The surface covered by this nanobody consists of one face of a helix and the neighbouring strands and loop of a bacterial protein containing a tyrosine-specific protein phosphatase domain. All structures and outcomes described here are computed predictions, untested by experiment.

Target sequence: MKLVEPTDGIPINGIDVPRELYWVVSSPAPLAGMRYPQGDFPWPSLHAAGFSYVVSLHPGSYNPAPLELLFAEQLEDLFSGDPPADVNSERAKVERAVSAVLEAWRSGHGVVVHCVGGRGRTGTVLGCVLRELGFSAAEVIDFLDRVHKTRGKSGWPEAKWQSEFVDHWKTHA

Starting nanobody, numbered sequentially along the chain: QVQLVESGGGLVQPGRSLRLSCAASGYEYGIVRYAWYRQAPGKQRELVASILGKRHIKYADSVKGRFTISRDNGKNTVYLQMNSLKPEDTAVYYCNVGAGGYWGQGTQVTVSS

Predicted structure:
């Protein structure tokens, strides 16, 4: 299983890859992160690219059909660099999101994860998923940093807590 | 605290039907995946059926075509419709939520003449 470099992302009609959506892996099933979907987001094109499920880290009002919204919980935006206000609650939410992604992805279904910008919170969840899939913390943090720099952002993480969480993630073998 | 309560088990004759229910409580968010497992005396617990979201369902080969899993997200409840029951279906049936995280106490199903 191989990480998709942000410059190598498979084009999806009507979606800016990698700025709106970035691939993480394409095989054995698609896994991607994205920013919050705008009102005319082309959900049928995302489905045609092999995605079946959405995991939302910033719940909102949209209809993702033909995809299914599998999971939705509000994670705290850590753009200031500070750790979460309630570390235990935030840890539990990240763990549940990671579990939802893995339940679908390991069953052979394509999954896209989003927050607002598709960077900090999305990167934390995807990073922990990649740890569970056997990637090292160094590989994951470096990959997420490259992705978001290619997207025109200042890299990843947004807060030290995010990279530490991925680094200290205890895999379930 | 998450609790799972199974119901609908009992003693039935071969060829009859039962409908199992499992009500989940204590969840603050939607449940992603439900599963039914069973354990016969002297055997290991085995997966019977699972449902991921609303559309992706798996069955053990031994129950395909006879059993149907379904869910009602408004009630946080999963069901197992068991038709054409056989003595080999005799077991304690367990509801499961999460990847091995939460289990019900089980409901006995006995198929005997």
């Amino acid at each position: 299983m191989k990480l998709v470099e942000p410059t190598d992302g498979i084009p999806i009609n009507g979606i800016d890859v990698p700025r709106e959506l970035y691939w993480v892996v394409s095989s054995p099933a698609p896994l991607a992160g994205m920013r919050y979907p705008q009102g005319d987001f082309p959900w049928p094109s995302l489905h045609a690219a092999g995605f079946s499920y959405v995991v939302s880290l910033h719940p909102g009002s949209y209809n993702p059909a033909p995809l299914e919204l599998l999971f939705a919980e509000q994670l705290e935006d850590l753009f200031s660099g500070d750790p979460p206000a309630d570390v235990n609650s935030e840890r539990a939410k990240v763990e549940r999101a990671v579990s939802a992604v893995l339940e679908a992805w390991r069953s052979g279904h394509g999954v896209v994860v989003h927050c607002v910008g598709g960077r900090g919170r999305t990167g934390t969840v995807l990073g922990c998923v990649l740890r569970e899939l056997g990637f090292s913390a160094a590989e994951v943090i470096d990959f997420l940093d490259r992705v978001h720099k290619t997207r025109g952002k200042s890299g990843w993480p947004e807060a030290k807590w995010q990279s530490e969480f991925v680094d200290h993630w205890k895999t379930h073998a | 605290q998450v609790q799972l309560v199974e119901s609908g088990g009992g003693l039935v004759q071969p060829g009859r039907s039962l409908r199992l229910s499992c009500a989940a409580s204590g969840y603050e968010y939607g449940i992603v995946r439900y599963a039914w497992y069973r354990q016969a005396p002297g055997k290991q617990r085995e997966l019977v059926a699972s449902i991921l979201g609303k559309r992706h369902i798996k069955y053990a080969d031994s129950v395909k075509g006879r059993f149907t899993i379904s869910r009602d997200n408004g009630k946080n409840t999963v069901y197992l419709q068991m038709n054409s029951l056989k003595p080999e279906d005799t077991a304690v049936y367990y509801c499961n939520v999460g990847a091995g995280g939460y289990w019900g106490q089980g409901t006995q199903v006995t198929v005997s003449s």

The starting nanobody serves as the first working design. Step 1 makes three replacements in it: Tyr29→Phe in CDR1, and His56→Ile and Lys58→Thr in CDR2. Tyr29 lies against target Glu73 and Arg96, His56 hydrogen-bonds to target Tyr53 and contacts His109, and Lys58 grazes target Ser107. The variant scores far below the working design and cannot be placed reliably on the target. Isoleucine cannot keep the histidine's hydrogen bond, but no single replacement can be blamed.

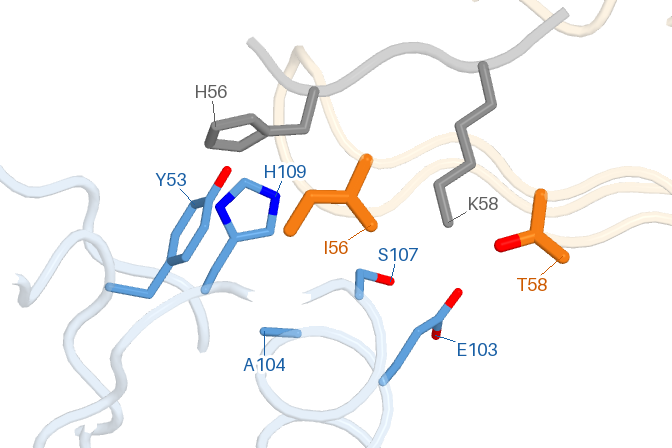
His56→Ile and Lys58→Thr near target Tyr53, Ser107 and His109, with old side chains gray, new ones orange and target residues blue. Each close-up shows one of several predicted models, with close polar atoms joined by dashes; the discussion ignores those that don't recur across predictions.

Step 2 combines Ile31→Pro in CDR1 with Leu52→Ile and Lys54→Ala in CDR2. Ile31 has no stable partner, Leu52 sits against target Tyr53, Glu103 and Ala104, and Lys54 contacts target Glu68, hydrogen-bonding through its backbone. The set is predicted to impair binding severely. No dependable binding mode emerges, perhaps because proline and a β-branched isoleucine distort the loops.

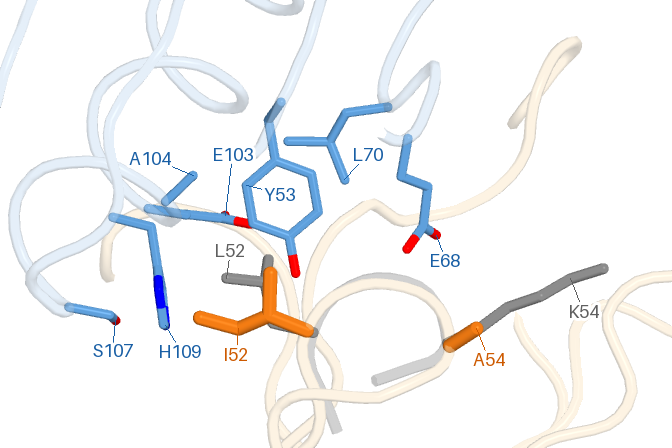
Leu52→Ile and Lys54→Ala with target Tyr53, Glu68, Leu70 and Glu103.

In step 3, Gly98→Tyr enlarges a CDR3 residue that only brushes target Glu103. This is expected to reduce affinity. The complex becomes uncertain, and the loop may need the small size or flexibility of glycine.

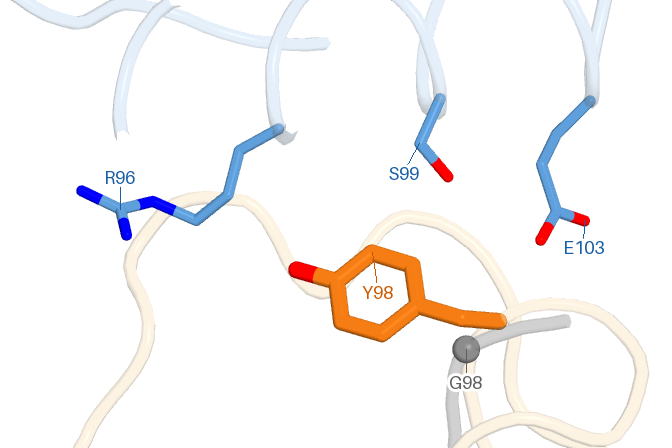
Gly98→Tyr beside target Arg96, Ser99 and Glu103.

Step 4, Arg55→Asn, alters a CDR2 residue that forms a salt bridge with target Glu68 and a hydrogen bond to the backbone of target Pro66. It scores far below the working design, with no well-defined placement. A short, neutral amide cannot form the salt bridge, which probably contributes.

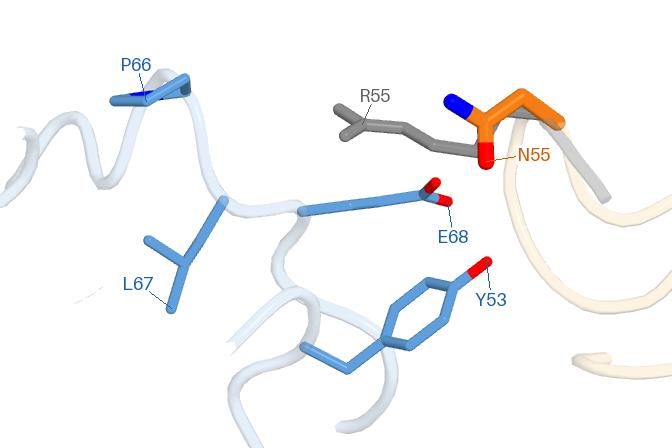
Arg55→Asn overlaid on the earlier pose, near target Pro66 and Glu68.

Step 5 introduces Gly53→His, His56→Tyr and Lys58→Asn in CDR2. Gly53 lightly contacts target Tyr53, Glu68 and Leu70, while His56 bonds to that same tyrosine and Lys58 skims target Ser107. Together they are expected to reduce affinity sharply. The new contacts are unresolved, though two larger rings could crowd the interface.

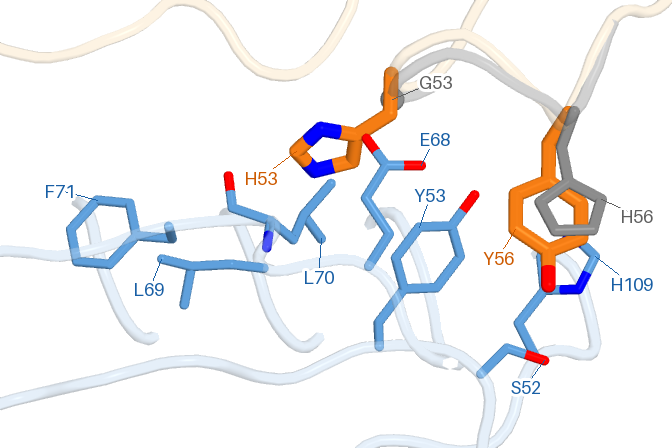
Gly53→His and His56→Tyr overlaid on the earlier pose, near target Tyr53, Leu70 and His109.

Step 6 joins His56→Ile to Ala99→Tyr and Gly100→Asp in CDR3. His56 rests against target Tyr53 and His109, the Ala99 backbone hydrogen-bonds to target Glu103, and Gly100 makes no lasting contact. The combination is predicted to improve binding greatly and becomes the working design.

Ile56 gives up the hydrogen bond but nestles among target Tyr53, Ala104 and His109. Tyr99 covers Ser99 and Ala100 of the target helix and hydrogen-bonds to Glu103, and Asp100 forms a salt bridge with target Arg96. Nearby, binder Leu52 gains contact with target Leu70 and loses its backbone bond to Tyr53. Broader coverage of the helix and a matched charge plausibly explain the gain, although the three contributions cannot be separated. His56→Ile also appears in step 1, so a poor combined result need not condemn each component.

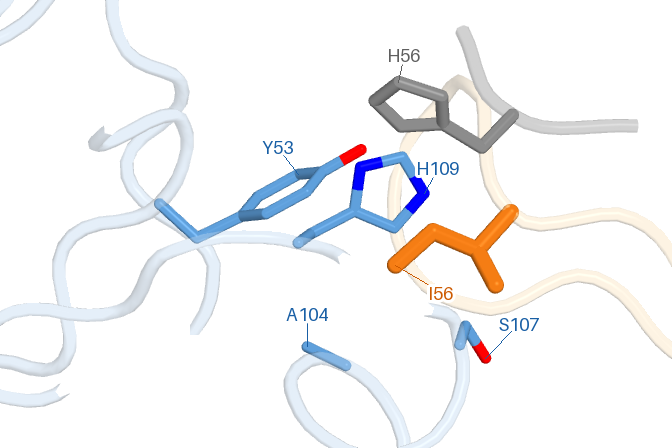
His56→Ile among target Tyr53, Ala104, Ser107 and His109.

Step 7 pairs Gly53→Arg with Lys58→Asn. Gly53 sits just within reach of target Glu68 and Leu70, and Lys58 now hydrogen-bonds to target Ser107. The pair scores far below the working design and yields no trustworthy complex. Arginine may not fit in the glycine's space, and asparagine may be too short to reach the serine.

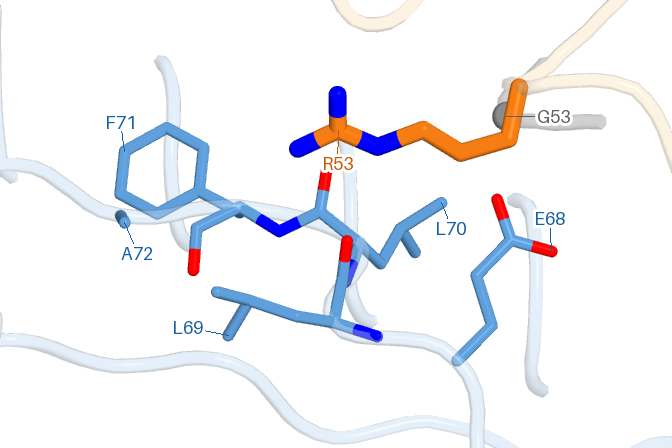
Gly53→Arg overlaid on the earlier pose, along target Glu68 to Ala72.

Step 8 makes Lys54→Ser in CDR2 and Gly101→Leu in CDR3. Lys54 leans on target Glu68 and bonds to it through the backbone, whereas Gly101 has no consistent partner. These replacements are expected to enhance affinity, and both are carried forward.

Ser54 keeps the backbone bond and adds a side-chain hydrogen bond to Glu68, as suits a hydroxyl beside a carboxylate. Leu101 lies against target Arg96, whose long aliphatic stem can accommodate a nonpolar neighbour. In CDR1, Gly30 gains a main-chain hydrogen bond with target Ala72, and Ile31 meets target Glu73. Either replacement, or both, could underlie the gain.

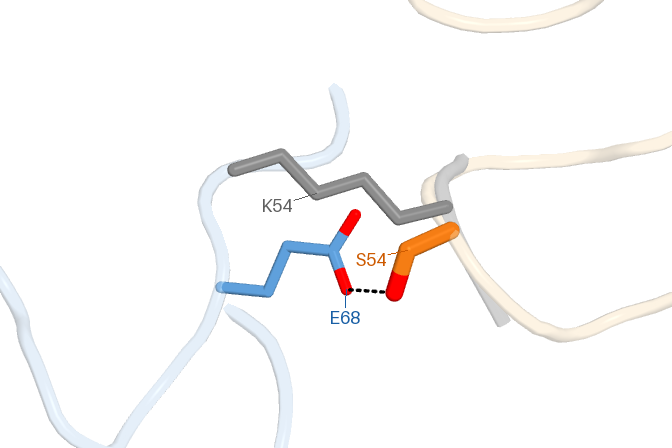
Lys54→Ser next to target Glu68.

Step 9 tests Lys58→Thr and Asp100→Gln. Lys58 is now in marginal contact with target Glu103 and Ser107, and Asp100 pairs with target Arg96. The change is predicted to impair binding strongly. Thr58 remains peripheral, Gln100 makes no persistent contact, and the CDR1 contacts with target Ala72 and Glu73 disappear. Loss of the charge pair is the likeliest cause, though it is not isolated.

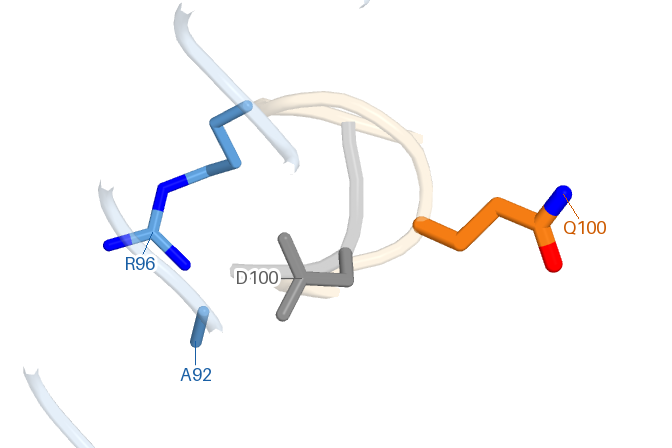
Asp100→Gln with target Ala92 and Arg96.

In step 10, Arg33→Lys in CDR1 accompanies Ser50→Thr in CDR2. Arg33 forms a salt bridge with target Glu103, which Ser50 scarcely reaches. The variant scores far below the working design. Both new residues preserve those contacts, yet Asp100 loses its salt bridge and Tyr99 its hydrogen bond to the backbone of target Ala100. Conservative replacements thus appear able to unsettle another loop.

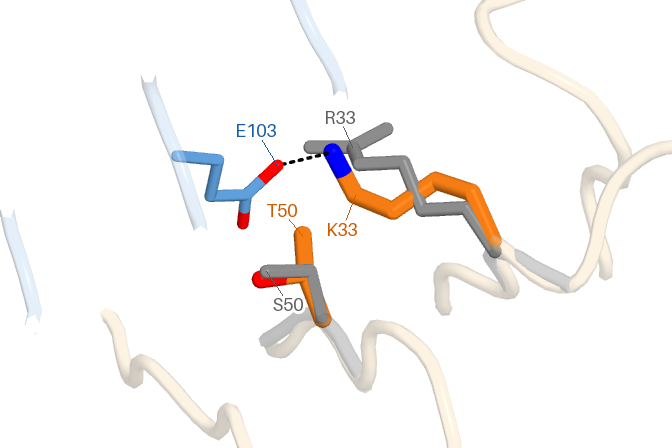
Arg33→Lys and Ser50→Thr around target Glu103.

Step 11, Gly30→Asn, changes the CDR1 residue whose backbone pairs with that of target Ala72. It is expected to reduce affinity. Asn30 loses that bond, and neighbouring Ile31 leaves target Glu73. Glycine may permit a backbone shape that lets the loop meet the target strand.

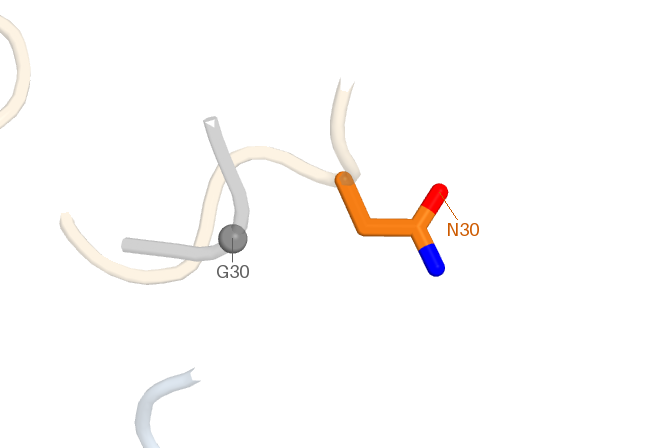
Gly30→Asn, with the old binder overlaid on the new pose and no target residue near enough to draw.

Step 12 couples Gly53→Arg, at the edge of target Glu68 and Leu70, with Leu101→Ser, where leucine adjoins target Arg96. This is predicted to impair binding markedly, and the nanobody's position is left unclear. Crowding at position 53 and lost nonpolar contact at position 101 are both plausible reasons.

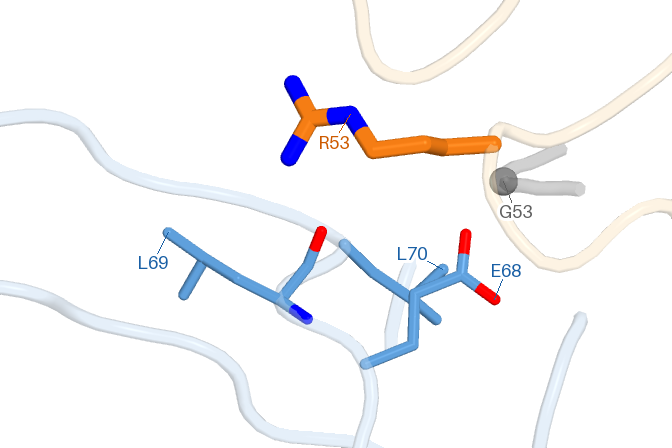
Gly53→Arg overlaid on the earlier pose, beside target Glu68, Leu69 and Leu70.

Step 13 is Tyr99→Asn alone. The tyrosine spans target Arg96, Ser99 and Ala100 and hydrogen-bonds to Glu103 and the Ala100 backbone. Asparagine scores far below it and gives no reliable arrangement. A small amide can hydrogen-bond, but it probably cannot replace the ring's broad contact with the helix.

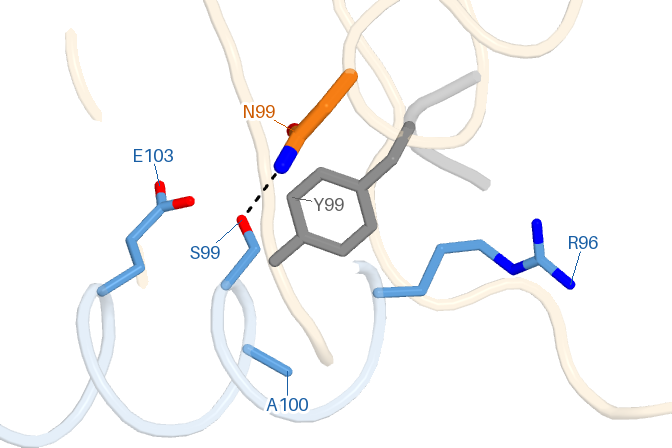
Tyr99→Asn with target Arg96, Ser99, Ala100 and Glu103.

Step 14 brings together Ile31→Trp, Gly53→Phe and Arg55→Lys. Ile31 contacts target Phe71 and Glu73, Gly53 borders target Glu68 and Leu70, and Arg55 now hydrogen-bonds to target Tyr53. The trio is expected to reduce affinity greatly, and its contacts cannot be assigned. Added bulk may be responsible, as every variant enlarging Gly53 fares badly, though always alongside other replacements.

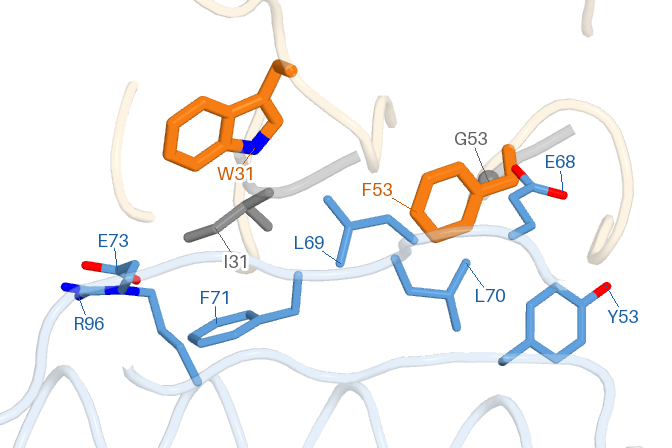
Ile31→Trp and Gly53→Phe overlaid on the earlier pose, near target Glu68, Leu70, Phe71 and Glu73.

Step 15, Val32→Asn, concerns a CDR1 residue that rests against target Leu70 and shares a main-chain hydrogen bond with it. The variant scores above the working design and is kept. Asn32 retains both interactions, while binder Ile56 loses touch with target His109. These contacts do not explain the gain.

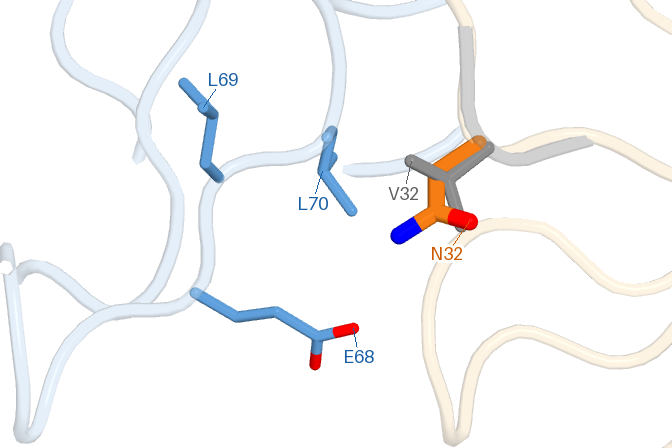
Val32→Asn beside target Glu68, Leu69 and Leu70.

The best design overall carries Val32→Asn, Lys54→Ser, His56→Ile, Ala99→Tyr, Gly100→Asp and Gly101→Leu. It scores far above the starting nanobody, and its interface is predicted with confidence.

Final sequence: QVQLVESGGGLVQPGRSLRLSCAASGYEYGINRYAWYRQAPGKQRELVASILGSRIIKYADSVKGRFTISRDNGKNTVYLQMNSLKPEDTAVYYCNVGYDLYWGQGTQVTVSS

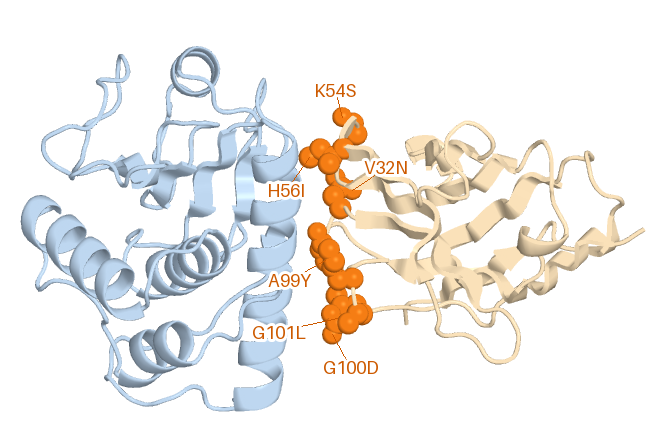
The final complex, with the target pale blue, the binder pale orange and side chains that differ from the start as orange spheres.

On the target helix, the predictions favor an aromatic side chain at binder position 99, with an acidic residue at 100 and a nonpolar one at 101 meeting target Arg96, and arginine at 33 facing target Glu103. Of these, only Tyr99 is supported by a single replacement. Aliphatic residues at binder positions 52 and 56 suit the patch around target Tyr53, Leu70 and Ala104. Along the target loop and strand, the favored binder offers serine at 54 to Glu68, keeps arginine at 55, and makes backbone bonds through Gly30 and Asn32. The predictions argue against enlarging binder Gly30, Gly98 and probably Gly53, against shortening Arg55 or Tyr99, and against changes that break the salt bridge to target Arg96.